Biochemist: The starting design is a 64-residue minibinder against UDP-4-amino-4,6-dideoxy-N-acetyl-beta-L-altrosamine N-acetyltransferase from Phyllobacteriaceae.

The target sequence is: MNKPDGVVLHFRNVTELSEADLSKILSIRNELPVRNNMYTSHQIGAEEHKSWVDGLRSSPDRKFFSVEHGGKIVGAAGLSAINSAHKRADWAFYISQAVQGRGIGSALEQQFLDLVFSTFDIEKLNCEVIEFNEKVIAMHERFGFLREGFRRDHVIRDGRKYGAVLLGITKAEWESRK

The binder starts as: MPRDLMEEAEKDSEEYLKNPDDPEPFLRKYKDSESVYLMLVSKIPRGSPPRKRVQEVRKRILAE

Predicted structure:
């Protein structure tokens, strides 16, 4: 029971959000600390973001959600590479710098994985993390993700090459932690 | 999603949860909103029979 002592998060499908709410998500995505941990570090324009959201409506292999705390959007989380035949997906998230240090990252991982494994008929969840994002890698491992590999020279940023750490967790592993 | 719709769904969900025998009227009213569906599910204990029933009825409605 998380409510009395913890952060409670809510999730809305971004394809159902108002333009004002989508603009808030975009502004969080474009925060420098957020961008620096993504594979693409440039600022995303409003039209690019709108096209990406519009594309979700016709893409059964992707879902994206606002992450909301206290009625305010504080980040986003999503699924990609959803494969219904193999019951697996990839996931990723970002959280506004303005709410760091409040336990929202840990609450997100707990509550979003609970949502995914109980709602979307997924048995395996994978993620990729750029190698220098040690905080996120450690958080995934703390929640039971296991390292499954490393892709050398996977990302080029500002003329430099970086690897990506591959992690995964099964539904059975997630549920055994309760 | 308009805030009016989510506020209405929150009220409807609390009324449904007082006597959660039949989720179908709620799920049909909000069939076009995944966000409303997820809000309802979040209020029902994970792995419980009522949660499984809600998920089964949702799946059936979407397949129509």

How does it sit?

Structural biologist: Binder Ser33, Glu34 and Ser35 form hydrogen bonds around target Asn13 and Glu16. Leu38, on the binder's third helix, rests against target Phe65, Leu115, Thr119 and Phe120, while binder Arg46, Arg51 and Gln55 gather around target Ser118. All structures and outcomes here are computed, not measured, and real binding may differ.

Biochemist: Each binder mutant is compared with the template, the best design so far. What does R3I do?

Structural biologist: Arg3, in the binder's first helix, forms a salt bridge with target Asp21 but lies near the positive target Arg12. The mutant is predicted to bind more weakly. Isoleucine finds no lasting contact, so losing the bridge probably outweighs any relief from repulsion.

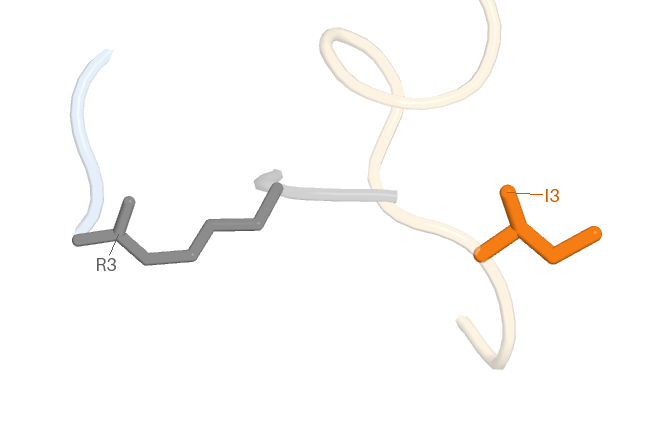
R3I, with the old side chain in gray overlaid on the new pose in orange; target residues, otherwise blue, are too distant to appear. Throughout, dashed lines are the polar contacts of just the one model drawn; the discussion ignores those that don't recur across predictions.

Biochemist: And Q55V, in the fourth helix?

Structural biologist: Binder Gln55 hydrogen-bonds to the backbone of target Ser118. The modelled interface improves greatly, and this becomes the template. Valine only grazes target Ser118 and Thr119, but binder Val41 now meets target Leu115 and Thr119, while a few other contacts lapse. A compact nonpolar side chain may let the helices settle together better.

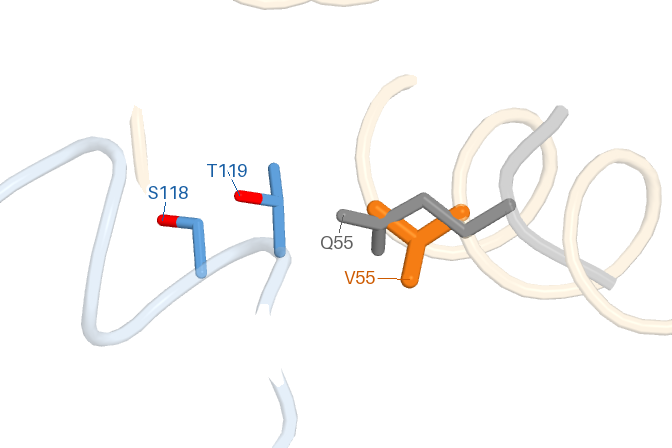
Q55V beside target Ser118 and Thr119.

Biochemist: What about P2G?

Structural biologist: Pro2, in the binder's opening loop, has no stable partner on the target. Predicted binding is essentially unchanged, and glycine makes no contact either, so proline stays.

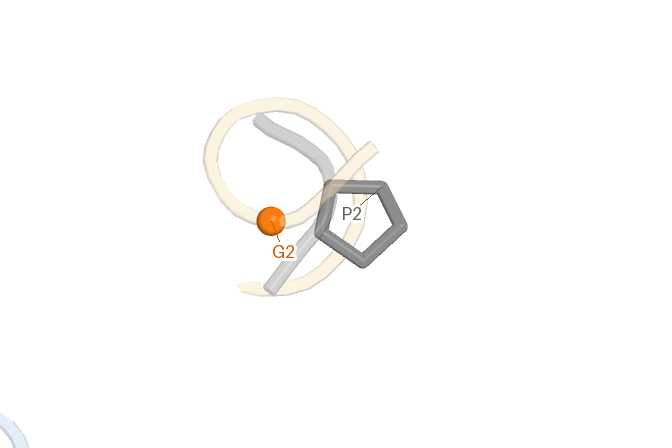
P2G, with no target residue close enough to draw.

Biochemist: How does R46L fare?

Structural biologist: Arg46, in a binder loop, lies against target Asp114 and Lys178, forming a salt bridge with the aspartate. The modelled interface is about as good as before, and the template stands. Leucine keeps only the packing against Asp114, suggesting that the bridge brings little net benefit.

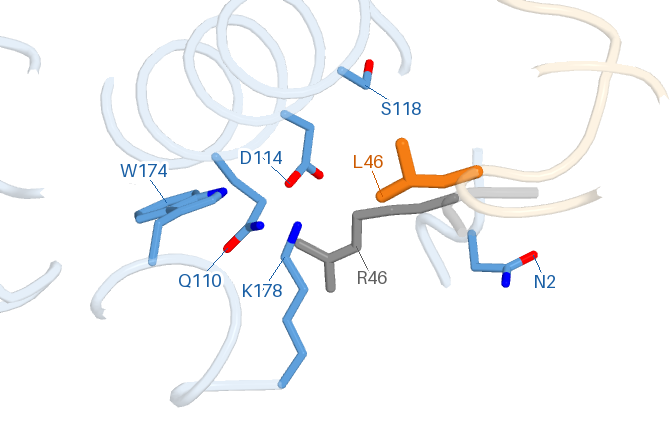
R46L among target residues including Asp114, Ser118, Trp174 and Lys178.

Biochemist: And R46Y?

Structural biologist: This replaces the same arginine beside target Asp114 and Lys178. It is predicted to boost binding and is carried forward. Tyrosine spreads across target Asp114, Phe117, Ser118, Glu175 and Lys178 and hydrogen-bonds to Glu175, while binder Arg51 gains a bond to the Asp114 backbone. A flat ring with a polar tip seems to suit this partly charged surface.

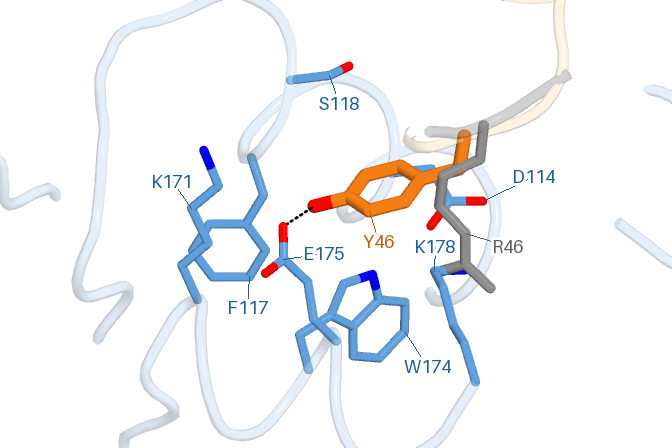
R46Y with target neighbors including Asp114, Phe117, Glu175 and Lys178.

Biochemist: What does P2G do on this template?

Structural biologist: Binder Pro2 still has no steady contact. Again the prediction hardly moves, and the glycine, equally unengaged, is not kept.

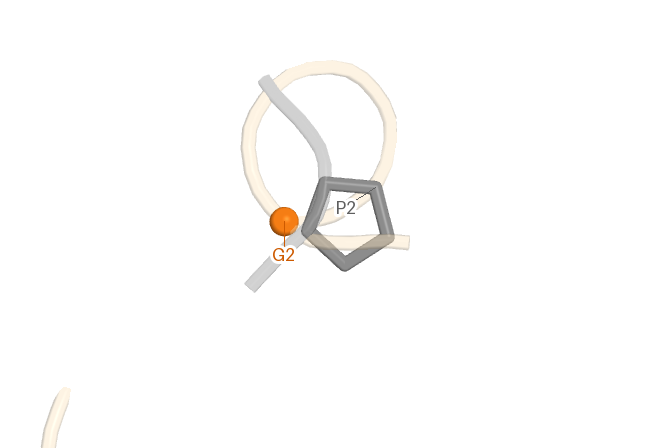
P2G, with no target residue within drawing range.

Biochemist: What about D4E?

Structural biologist: Asp4, in the binder's first helix, has no regular contact with the target. There is no predicted gain or loss, so it stays. Glutamate carries the same charge farther out but still finds no partner.

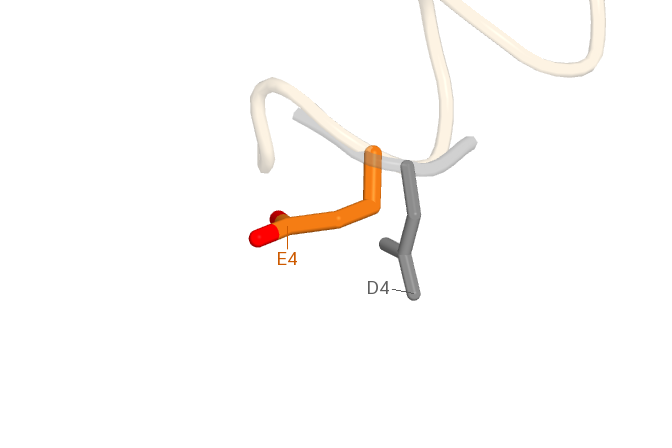
D4E, with no target residue near enough to show.

Biochemist: And Y37Q, in the third helix?

Structural biologist: Binder Tyr37 leans on target Thr119. The mutant is predicted to bind more tightly and becomes the template. Glutamine has no steady contact, but binder Leu38, Arg51 and Val55 gain packing against target Leu115, Ser118 and Thr119, respectively, as binder Val41 loosens. Removing the bulky ring may let those neighbors seat better.

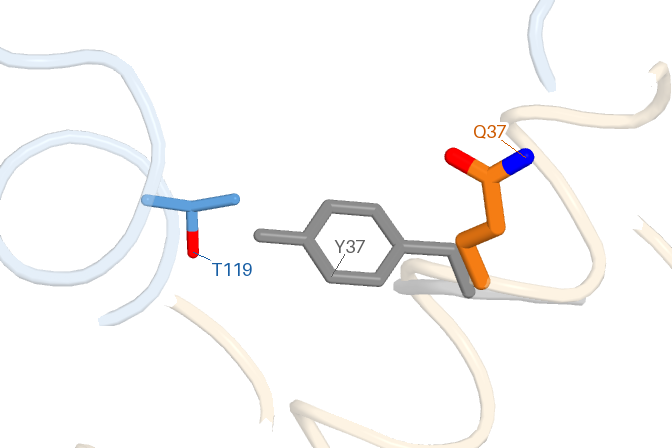
Y37Q next to target Thr119.

Biochemist: What happens with M1Q?

Structural biologist: Binder Met1 shares a backbone-to-backbone hydrogen bond with target Glu16. Predicted binding holds level, and the template is retained. Glutamine does not keep the bond, which suggests that this terminal contact matters little.

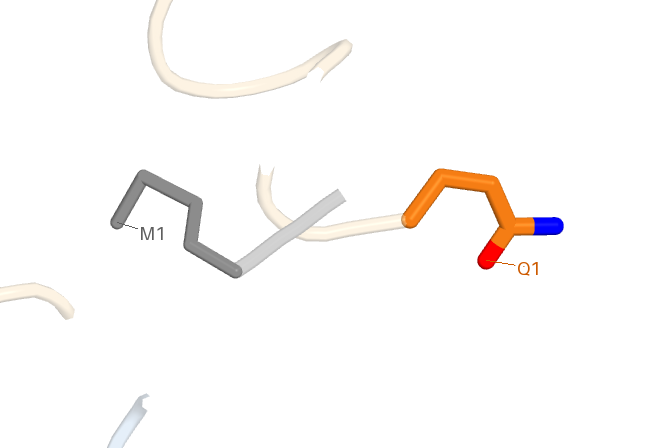
M1Q, with the old binder overlaid on the new pose and no target residue near enough to draw.

Biochemist: And L38S?

Structural biologist: Binder Leu38 nestles among target Phe65, Leu115, Thr119 and Phe120. The predicted loss is large. The mutant cannot be placed reliably on the target, probably because small, polar serine cannot cover this mostly hydrophobic patch.

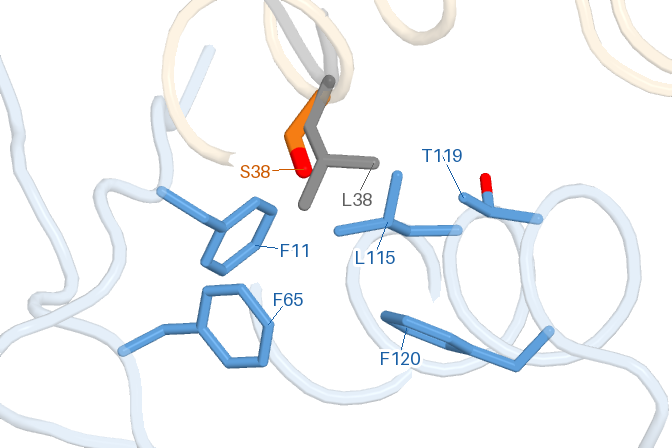
L38S with target Phe11, Phe65, Leu115, Thr119 and Phe120.

Biochemist: How about Y46W?

Structural biologist: Binder Tyr46 covers the surface around target Phe117 and hydrogen-bonds to target Glu175. With tryptophan, the modelled interface deteriorates. The larger ring reaches target Trp174 but loses Glu175, and binder Arg51 gives up its bond to the target Asp114 backbone. Extra bulk apparently cannot replace a well-placed hydroxyl.

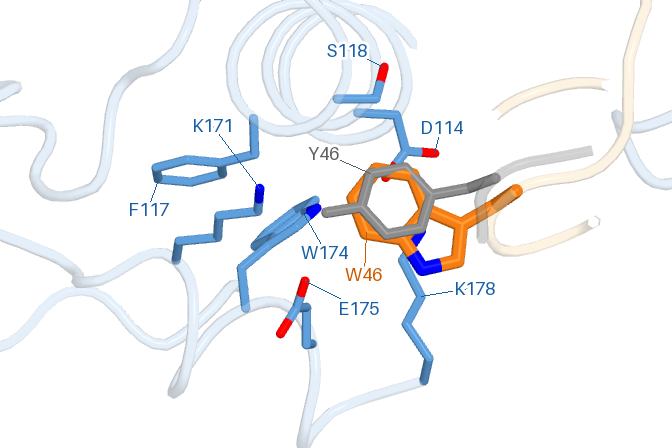
Y46W amid target residues including Phe117, Trp174, Glu175 and Lys178.

Biochemist: What does D32I do?

Structural biologist: Asp32, in a binder loop, only brushes target Glu16. The mutation is predicted to be neutral and is not adopted. Isoleucine makes equally faint contact, so charge here seems unimportant.

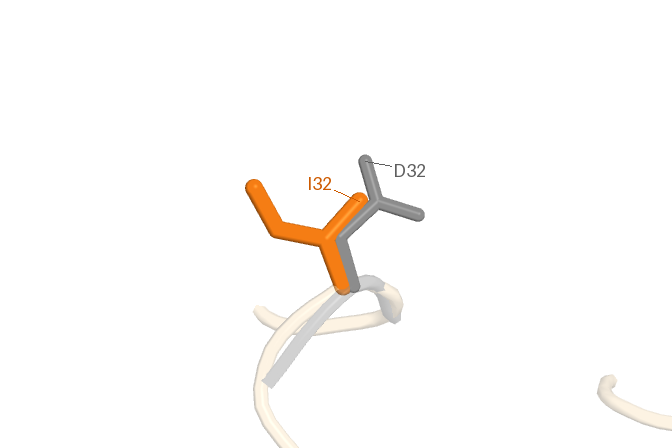
D32I, with no target residue close enough to appear.

Biochemist: And Y46H?

Structural biologist: The binder's tyrosine spans target Asp114, Phe117, Ser118, Glu175 and Lys178. Histidine is predicted to diminish binding. It hydrogen-bonds to Lys178 and still meets Asp114, but the smaller ring seems too short to cover the rest.

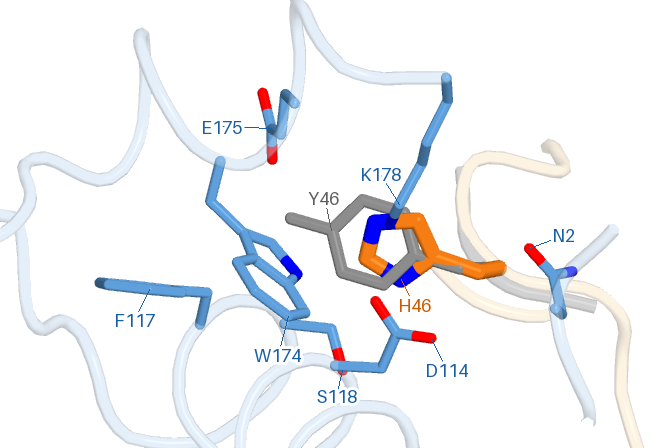
Y46H near target residues including Asp114, Phe117, Glu175 and Lys178.

Biochemist: What about R51H, in the fourth helix?

Structural biologist: Binder Arg51 lies along target Ser118, hydrogen-bonding to it and to the target Asp114 backbone. This mutant is predicted to bind more weakly. Histidine merely skims Ser118, probably lacking the reach for either bond, and several neighboring contacts slip too.

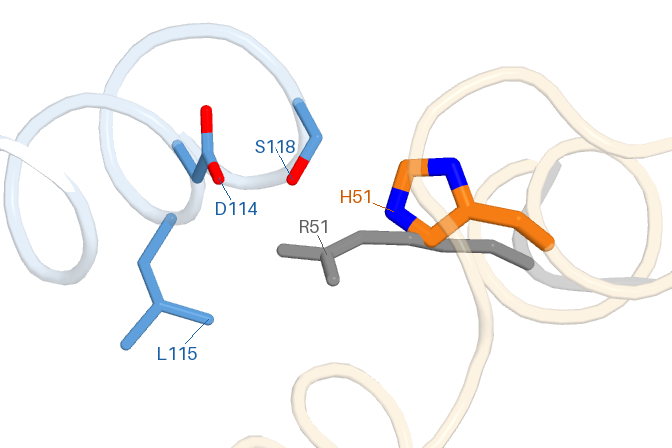
R51H beside target Asp114, Leu115 and Ser118.

Biochemist: How does S35E fare?

Structural biologist: Ser35, in the binder's third helix, sits against target Arg12 and hydrogen-bonds to target Glu16 and the Asn13 backbone. The modelled interface deteriorates sharply, leaving no trustworthy bound arrangement. Glutamate is probably too long for this snug site, and Glu16 may repel it.

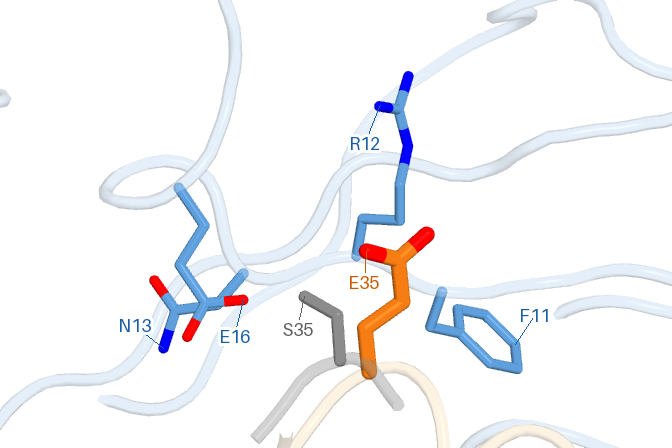
S35E with target Phe11, Arg12, Asn13 and Glu16.

Biochemist: And V41L, along that helix?

Structural biologist: Binder Val41 lightly touches target Leu115, Ser118 and Thr119. The result is a large predicted loss. Leucine only grazes Thr119, binder Leu38 loses that residue, and binder Tyr46 loses packing against target Phe117 and Glu175. The longer side chain may wedge the surfaces out of alignment.

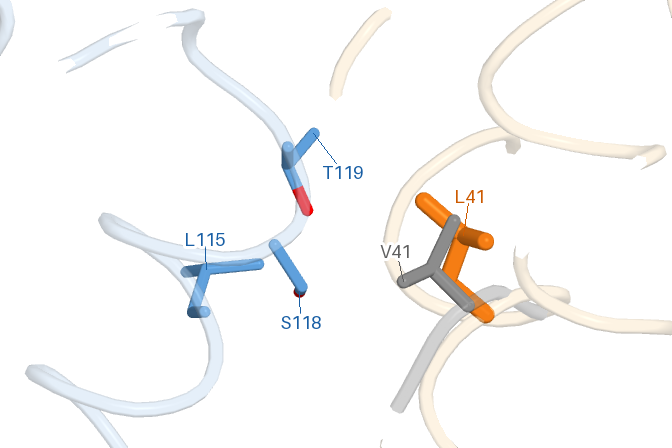
V41L facing target Leu115, Ser118 and Thr119.

Biochemist: What about the reversion Y46R?

Structural biologist: It removes the ring lying against target Phe117 and bonded to target Glu175. That is predicted to diminish binding. Arginine forms a salt bridge with target Asp114 and a hydrogen bond to the target Trp174 backbone, but these apparently cannot match tyrosine's broader fit.

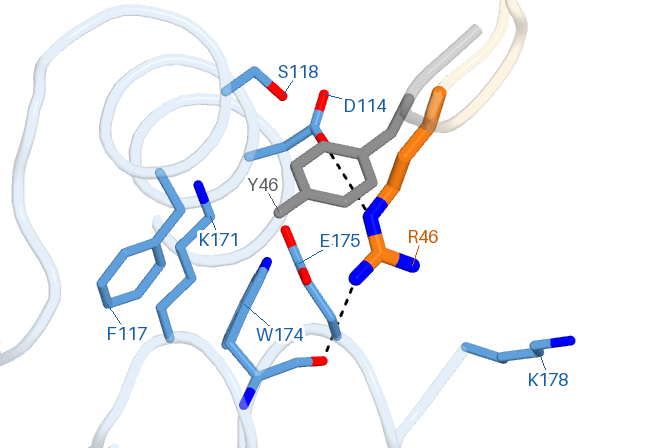
Y46R among target residues including Asp114, Phe117, Trp174 and Glu175.

Biochemist: And D32S?

Structural biologist: Binder Asp32 has just its glancing contact with target Glu16. Predicted binding stays about the same, as does that contact with serine. Binder Lys59 gains a salt bridge to target Asp121 while binder Arg51 loses packing against target Ser118, and the template is unchanged.

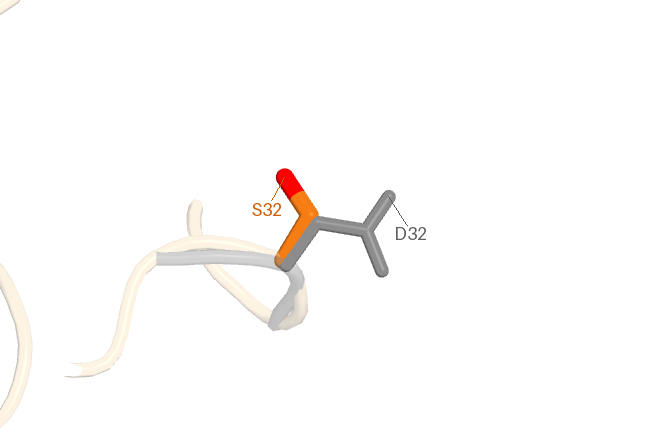
D32S, with no target residue in drawing range.

Biochemist: Which design comes out best overall?

Structural biologist: Y37Q/R46Y/Q55V, which has a confidently modelled interface and is predicted to bind far more tightly than the start.

Its sequence is: MPRDLMEEAEKDSEEYLKNPDDPEPFLRKYKDSESVQLMLVSKIPYGSPPRKRVVEVRKRILAE

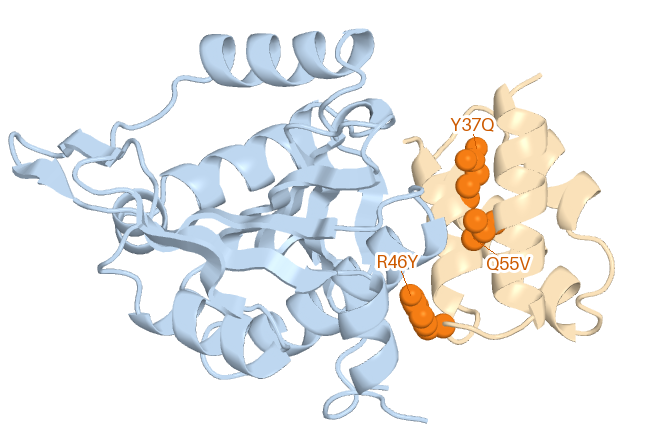
The final complex, with the target pale blue, the binder pale orange and the Y37Q/R46Y/Q55V side chains as orange spheres.

Biochemist: So what does this target want from a binder?

Structural biologist: The predictions favor a small hydrogen-bonding residue, binder Ser35, against target Asn13 and Glu16, and a hydrophobic one, binder Leu38, on the patch around target Phe65 and Phe120. Binder Glu34 adds a salt bridge to target Lys63, though no mutant tests it. They also favor tyrosine at binder position 46, combining ring packing with a bond to target Glu175, and a long hydrogen-bond donor, binder Arg51, reaching target Asp114 and Ser118.

Near target Thr119, modest size seems preferred: valine at binder positions 41 and 55, and glutamine over tyrosine at 37. The mutations tried at binder positions 1, 2, 4 and 32 matter little, whereas binder Arg3 appears worth keeping. The predictions argue against the other rings tried at 46, a shorter residue at 51 and, most strongly, a long acidic side chain at 35, a small polar one at 38 or added bulk at 41.